Recognition of a subtilisin inhibitor-like protein by a helical minibinder

The surface covered by the binder combined a stretch of β-sheet with two loops, one rich in glycine and the other bearing a tryptophan. It belonged to a subtilisin inhibitor-like protein from Streptomyces aidingensis, and its partner was a 94-residue minibinder. All structures and binding effects described here were computed, not measured.

Target sequence: MRREARNRAAAVAVAALALGGIGAPTAAAATPEPPPASELTLRLEALSGPGFLNRDLPREVVLECEPAGGSHPAAQDACRSLLRVGGQFERLSGQGACPDVWEPVLATAEGTWQGRAVSYSEIFGNLCDAAVGTDHVFAF

Starting binder sequence: DEEEELSEEEEEIVEEITRKRMKKIQKQAMKELKKRGLSPKEMAEILKKIDEDVYEEYKNAIKEGEYDLELDPEEILDEYIEKFKEEKKLKKNQ

Predicted complex (target, then binder):
């Protein structure tokens, strides 16, 4: 999703076009930038039942790739990681030490990768495992 | 025979013990659910239901001094998986 396309200021002219006014501005005059090749909604949510400590979840970001963007705090690095595996989330991996803490999270990715639908989910033992295990794609 | 009101400190201890027991159940249940080939989203739904039901049973048992209560996830998972599948069918047939 692009900020310029999200403005909807260009799309707001739809009402004027619907009335069929002569000389209505064309959308081509505000030609939007092409959408990114990939746009994914990444989400982390806790799977703990009652009695677990309060955590700041769920978290959700939009990751755009080619070009890198969206609300992901490290979009460029996350896109690089996904490009290395052709957008196949299940092939993501990384090296790093995480505490042996059981605070399970569900990681999901939904959207498109280079025009193809993506629907991914995985349970990690904690947030650190999710970040490290996906080469920091789920580090937000 | 009469209800005793726990102090805030005693309640925190009961909660801590309960969470430790639930951790073990969650790990065992997840391991078994993976062996049965459920998707992570399906596992998350089932684990949540197990947590909701089993947490109160453990908490109450611990309050009564029953630290020997052991719930084996393998024994209870068949029931929860069947309930999940039935709920899925009902929603699809709506």
């Amino acid at each position: 999703m692009r900020r310029e396309a999200r403005n909807r200021a260009a799309a707001v002219a739809v009402a004027a076009l619907a009335l069929g006014g002569i000389g209505a501005p064309t959308a081509a005059a505000a030609t939007p930038e092409p959408p990114p090749a990939s746009e994914l909604t990444l989400r982390l949510e806790a799977l703990s039942g009652p009695g677990f400590l309060n955590r700041d979840l769920p978290r959700e970001v939009v990751l755009e790739c080619e070009p890198a963007g969206g609300s992901h705090p490290a979009a460029q690095d996350a896109c690089r990681s996904l490009l290395r595996v052709g957008g196949q989330f299940e092939r993501l991996s990384g090296q790093g030490a995480c505490p042996d803490v059981w605070e399970p999270v569900l990681a999901t990715a939904e959207g498109t990768w280079q025009g193809r639908a993506v629907s991914y989910s995985e349970i990690f033992g904690n947030l650190c495992d999710a970040a490290v295990g996906t080469d920091h794609v789920f580090a937000f | 025979d009469e209800e005793e009101e726990l102090s805030e400190e005693e309640e925190e201890i009961v909660e801590e013990i309960t969470r430790k027991r639930m951790k073990k159940i969650q790990k065992q249940a997840m391991k078994e659910l993976k062996k049965r080939g459920l998707s992570p989203k399906e596992m998350a739904e089932i684990l949540k239901k197990i947590d909701e039901d089993v947490y109160e049973e453990y908490k109450n048992a611990i309050k009564e001094g029953e630290y020997d209560l052991e719930l084996d996830p393998e024994e209870i998972l068949d029931e929860y998986i069947e309930k999940f599948k039935e709920e899925k069918k009902l929603k699809k047939n709506q």

In the starting model, the binder's first helix met the loops, with R19 against target F52 and K23, Q26, K27 and M30 around target W102. The second helix ran from the sheet, where P40, K41 and M43 covered target S121 to I123, to the glycine-rich loop, where D51 and Y55 met target G49 to G51. Residues belong to the binder unless marked as the target's.

1. Carrying P40A, A44E and D51S, the binder was predicted to be far weaker than the starting design, which remained the running best. A44 had rested against target L47, whereas glutamate only grazed its neighbours, and K41 lost its salt bridge to target E110. A charge in a small hydrophobic site was a plausible cause, though the three replacements were not separated.

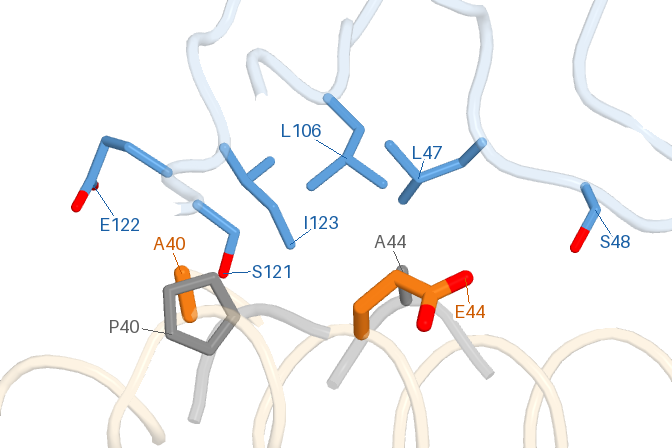
P40A and A44E near target L47, L106 and S121 to I123, with old side chains gray, new ones orange and target residues blue. These views use one predicted model apiece and draw its polar contacts as dashes; the discussion ignores those that don't recur across predictions.

2. Following D51N and E52Q, the binder was predicted to bind more strongly, and it became the running best. The hydrogen bond from position 51 moved from the backbone of target G49 to that of target L47, while Q52 made no lasting contact. M22 and K23 reached target F52, and Q26 bonded to the backbone of target S48. Fuller engagement of this loop may have explained the gain.

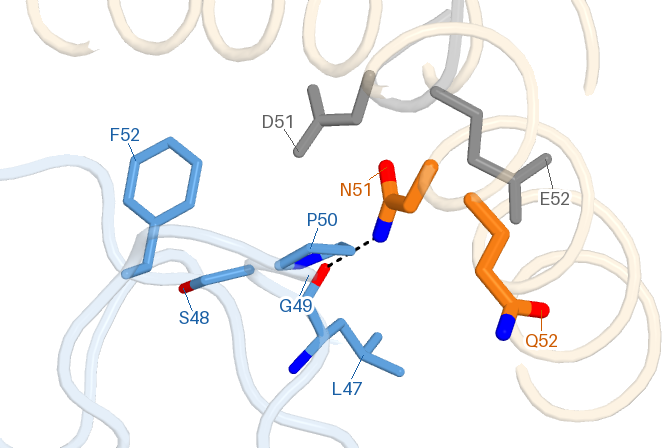
D51N and E52Q beside target L47 to P50 and F52.

3. Introducing M22L and M30L left the predicted affinity about level, and neither was kept. L30 lay against target W102 and I123 as methionine had, suggesting that a similarly sized hydrophobic side chain could serve there. L22 gave up target F52 without evident net cost.

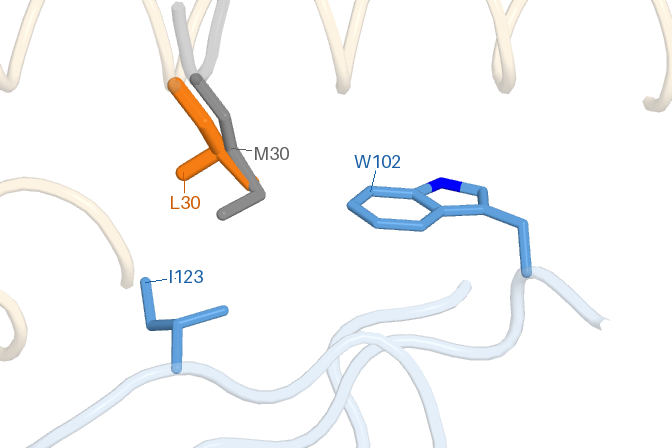
M30L with target W102 and I123.

4. The pair L47M and N51S was computed to be a roughly neutral change and was not adopted. Methionine reached target L47, P104 and I123, where leucine had only brushed the last, and serine bonded to the backbone of target G49. Losses elsewhere, including the hydrogen bond from R19 to target G51, may have offset the added packing.

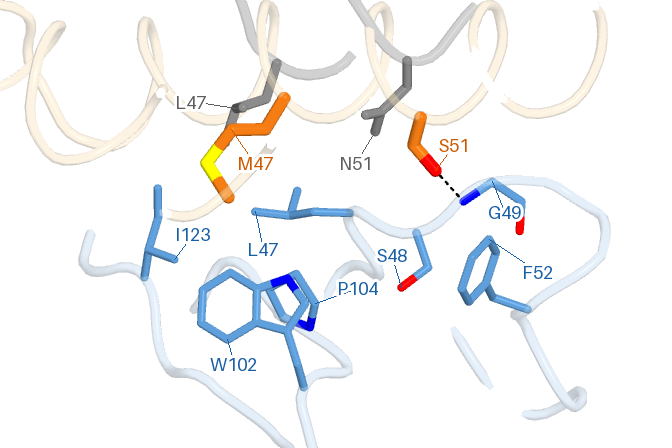
N51S and L47M among target L47 to G49, P104 and I123.

5. When P40W and Q52S were introduced, binding was predicted to weaken, so the running best stood. Tryptophan retained proline's contacts with target S121 and E122 and added target I123, but M43 lost its hold on that residue. Position 52 stayed disengaged. The large ring may simply have displaced a useful neighbour.

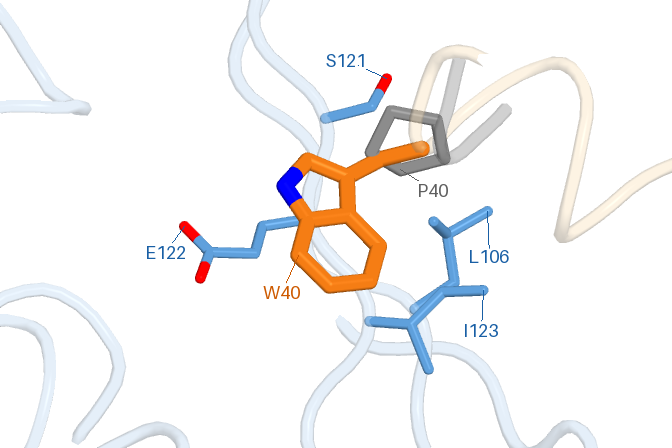
P40W beside target L106 and S121 to I123.

6. In this binder, Q26N, N51L and Q52E boosted predicted binding, giving a new running best with the original glutamate restored at 52. The shorter amide at 26 kept its hydrogen bond to target W102 and exchanged the backbone of target S48 for that of target L47, which N51 had previously bonded. L51 lay against target G49, and K23 left target W102 for a salt bridge with target E103. Asparagine may thus have taken over a polar role, leaving position 51 free to be hydrophobic.

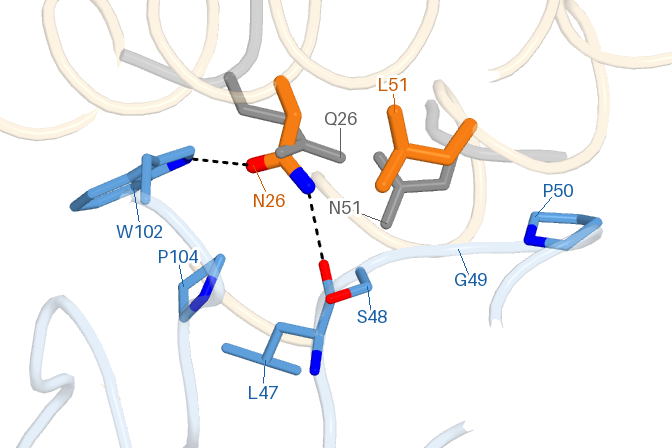
Q26N and N51L with target L47 to P50, W102 and P104.

7. Carrying K49L, L51N and E52Q, the design was predicted to be a weaker binder and was set aside. N51 recovered its hydrogen bond to the backbone of target L47 while N26 lost its own, as though the amides competed. K23 also traded target E103 for target D100. Positions 49 and 52 had little or no contact in either form.

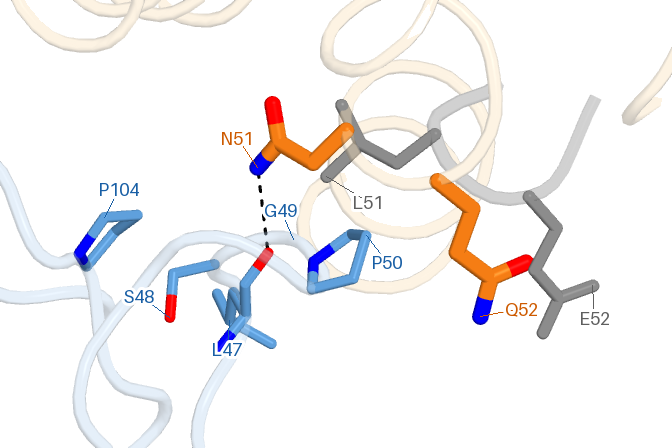
L51N and E52Q near target L47 to P50.

8. Following K23Q and L77A, the modelled binder held the target about as strongly as before, and the running best was unchanged. Glutamine replaced the salt bridge to target E103 with a contact to target F52 and a hydrogen bond to the backbone of target W102, apparently an even exchange. Position 77 lay outside the interface.

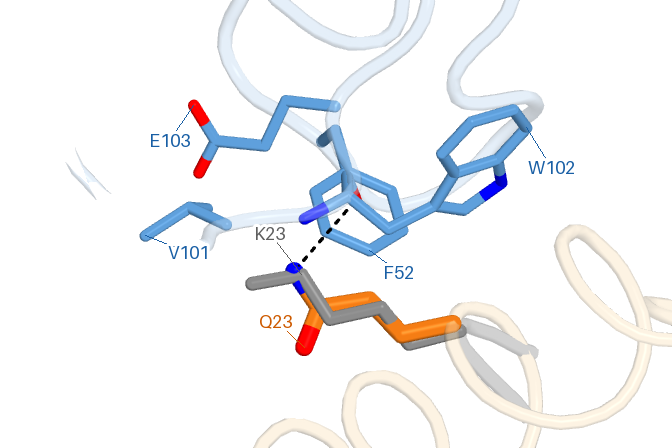
K23Q with target F52 and V101 to E103.

9. Introducing K23Q, N26Q and M30V sharply lowered the predicted affinity, and all were discarded. Q26 retained asparagine's hydrogen-bond partners, but valine touched only target W102 where methionine had also spanned to target I123. Since K23Q had been tolerated in trial 8, suspicion fell on the shorter side chain at 30, the longer one at 26, or both.

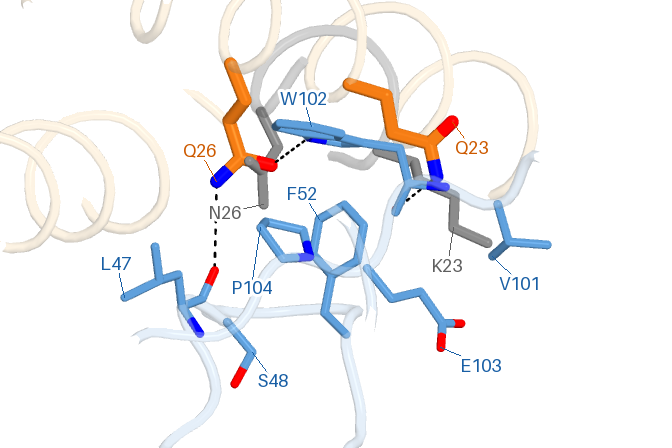
N26Q and K23Q among target L47, F52 and W102 to P104.

10. The combination of M22F and L51N gave a worse predicted binder and was not retained. Phenylalanine met target F52 as methionine had, while position 51 lost its packing against target G49. Once again N51 bonded to the backbone of target L47 and N26 ceased to, supporting the competition inferred in trial 7 without excluding a cost from F22.

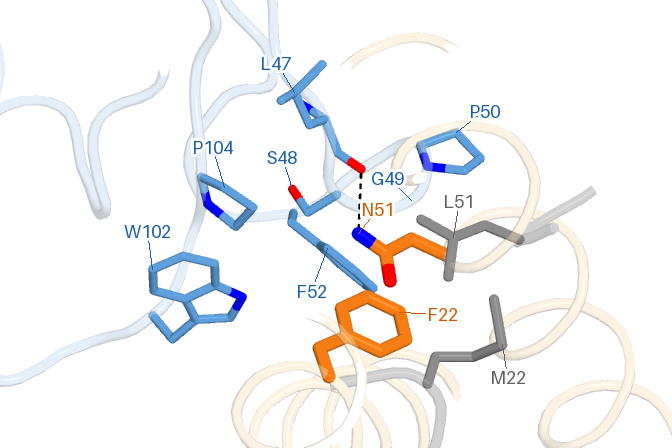
L51N and M22F near target L47, G49, F52 and W102.

11. With N26Q and I76V introduced, binding was expected to weaken greatly, and the running best stood. Glutamine still bonded to the backbone of target L47 but abandoned target W102; R19 also lost target F52, and L51 lost target G49. Position 76 made no lasting contact, so the extra methylene at 26 was the likelier cause, although an effect of V76 on the binder's fold remained possible.

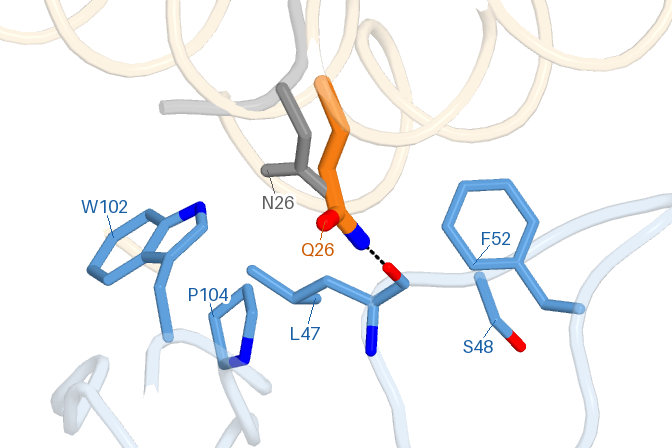
N26Q with target L47, F52, W102 and P104.

12. In this binder, R19Q and M30Q greatly reduced predicted binding and were rejected. Position 19 moved from target F52 to target W102, while Q30 left that tryptophan and bonded to the backbone of target I123. The binder slid on the surface, and N26 lost its backbone bond. Either shortening residue 19 or making residue 30 polar could have unseated it.

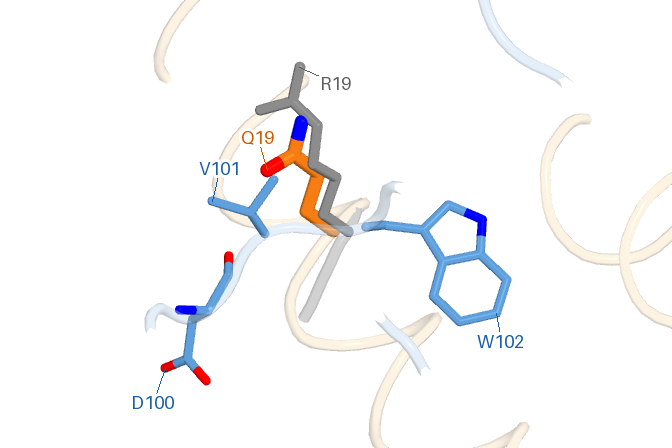
R19Q near target D100 to W102, with the old binder laid onto the new pose.

13. Carrying R19Q and N26I, the design was predicted to be far weaker than the running best and was dropped. Isoleucine, whose side chain cannot form hydrogen bonds, lost the links to target L47 and W102 and met target I123 instead. Q19 again moved from target F52 to target W102 as the binder slipped. Because R19Q appeared in both displaced designs, the loss could not be assigned to N26I alone.

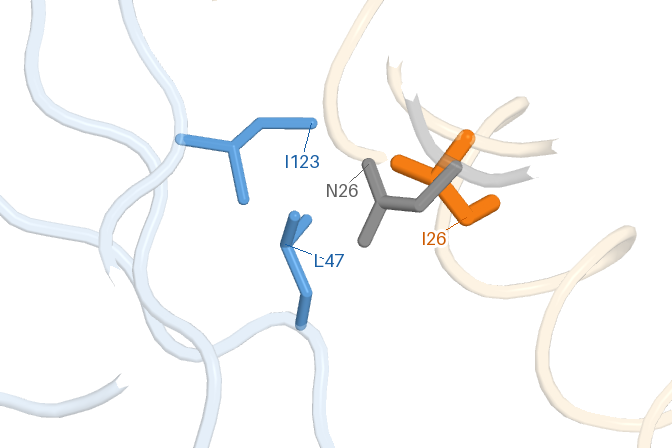
N26I near target L47 and I123, with the old binder laid onto the new pose.

14. Following E15D and K23I, predicted binding was about as strong as before, and neither replacement was carried forward. Isoleucine exchanged the salt bridge to target E103 for packing against target F52 and W102, while position 15 lost only a glancing contact with target G51. As in trial 8, the charge at 23 appeared dispensable.

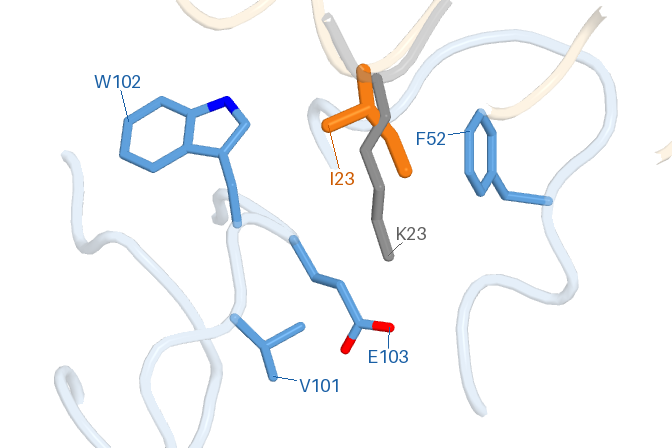
K23I with target F52 and V101 to E103.

15. Introducing N26M, M30A and E52V lowered the computed affinity steeply, leaving the running best in place. M26 made none of asparagine's hydrogen bonds, A30 touched only target I123, and V52 lost a faint contact with target P50. The binder docked differently, plausibly because neither 26 nor 30 held target W102 any longer.

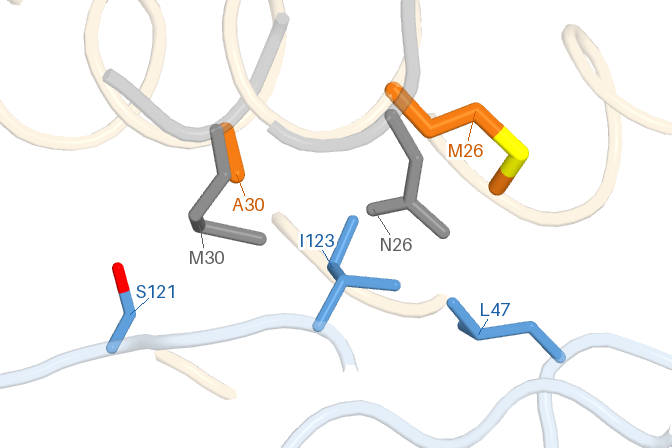
N26M and M30A near target L47, S121 and I123, with the old binder laid onto the new pose.

16. Together, K23N, M30W and A44L gave a much worse predicted binder and were not kept. N23 exchanged target E103 for target W102, W30 left target W102 and I123 for target E122, and L44 lost target L47. The binder moved, drawing R19 and M22 off target F52. Excess bulk at 30 or 44 was a reasonable but unproven explanation.

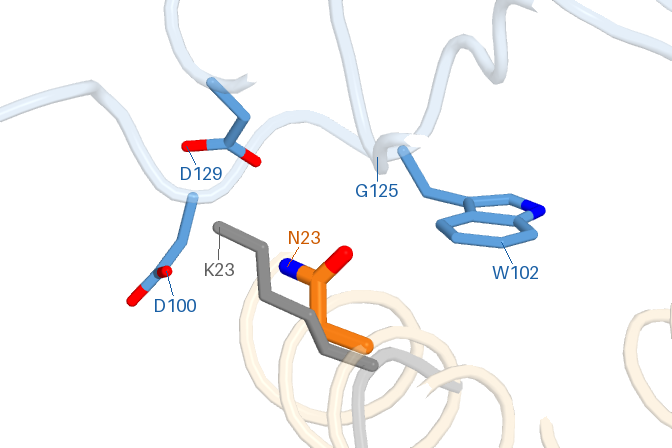
K23N near target D100, W102, G125 and D129, with the old binder laid onto the new pose.

The best design overall came from trial 6. It differed from the start only by Q26N and D51L, yet was predicted to bind far better, through a confidently modelled interface.

Final binder sequence: DEEEELSEEEEEIVEEITRKRMKKINKQAMKELKKRGLSPKEMAEILKKILEDVYEEYKNAIKEGEYDLELDPEEILDEYIEKFKEEKKLKKNQ

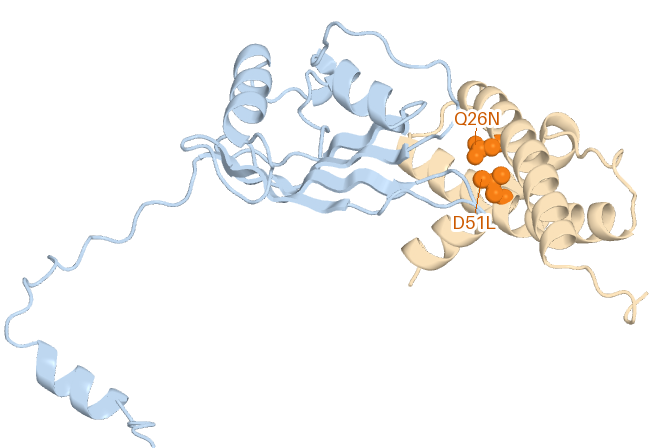
The final complex, with the target pale blue, the binder pale orange and the side chains changed by Q26N and D51L as orange spheres.

The predictions favored a binder that tied target W102 to the surfaces around it. This called for a short amide at 26, bonding to both the tryptophan and the backbone of target L47, and for methionine or leucine at 30, spanning to target I123. Alongside N26, leucine was preferred to asparagine at 51. R19 and M22 covered target F52, Y55 covered target P50 and G51, compact P40 and A44 sat close to the target beside M43, and K41 and K48 paired with target E110 and E45. Position 23 accepted lysine, glutamine or isoleucine. The changes to avoid, each inferred from combined replacements, were a longer or nonpolar residue at 26, a small, polar or very bulky one at 30, glutamine at 19, tryptophan at 40, and bulk or charge at 44.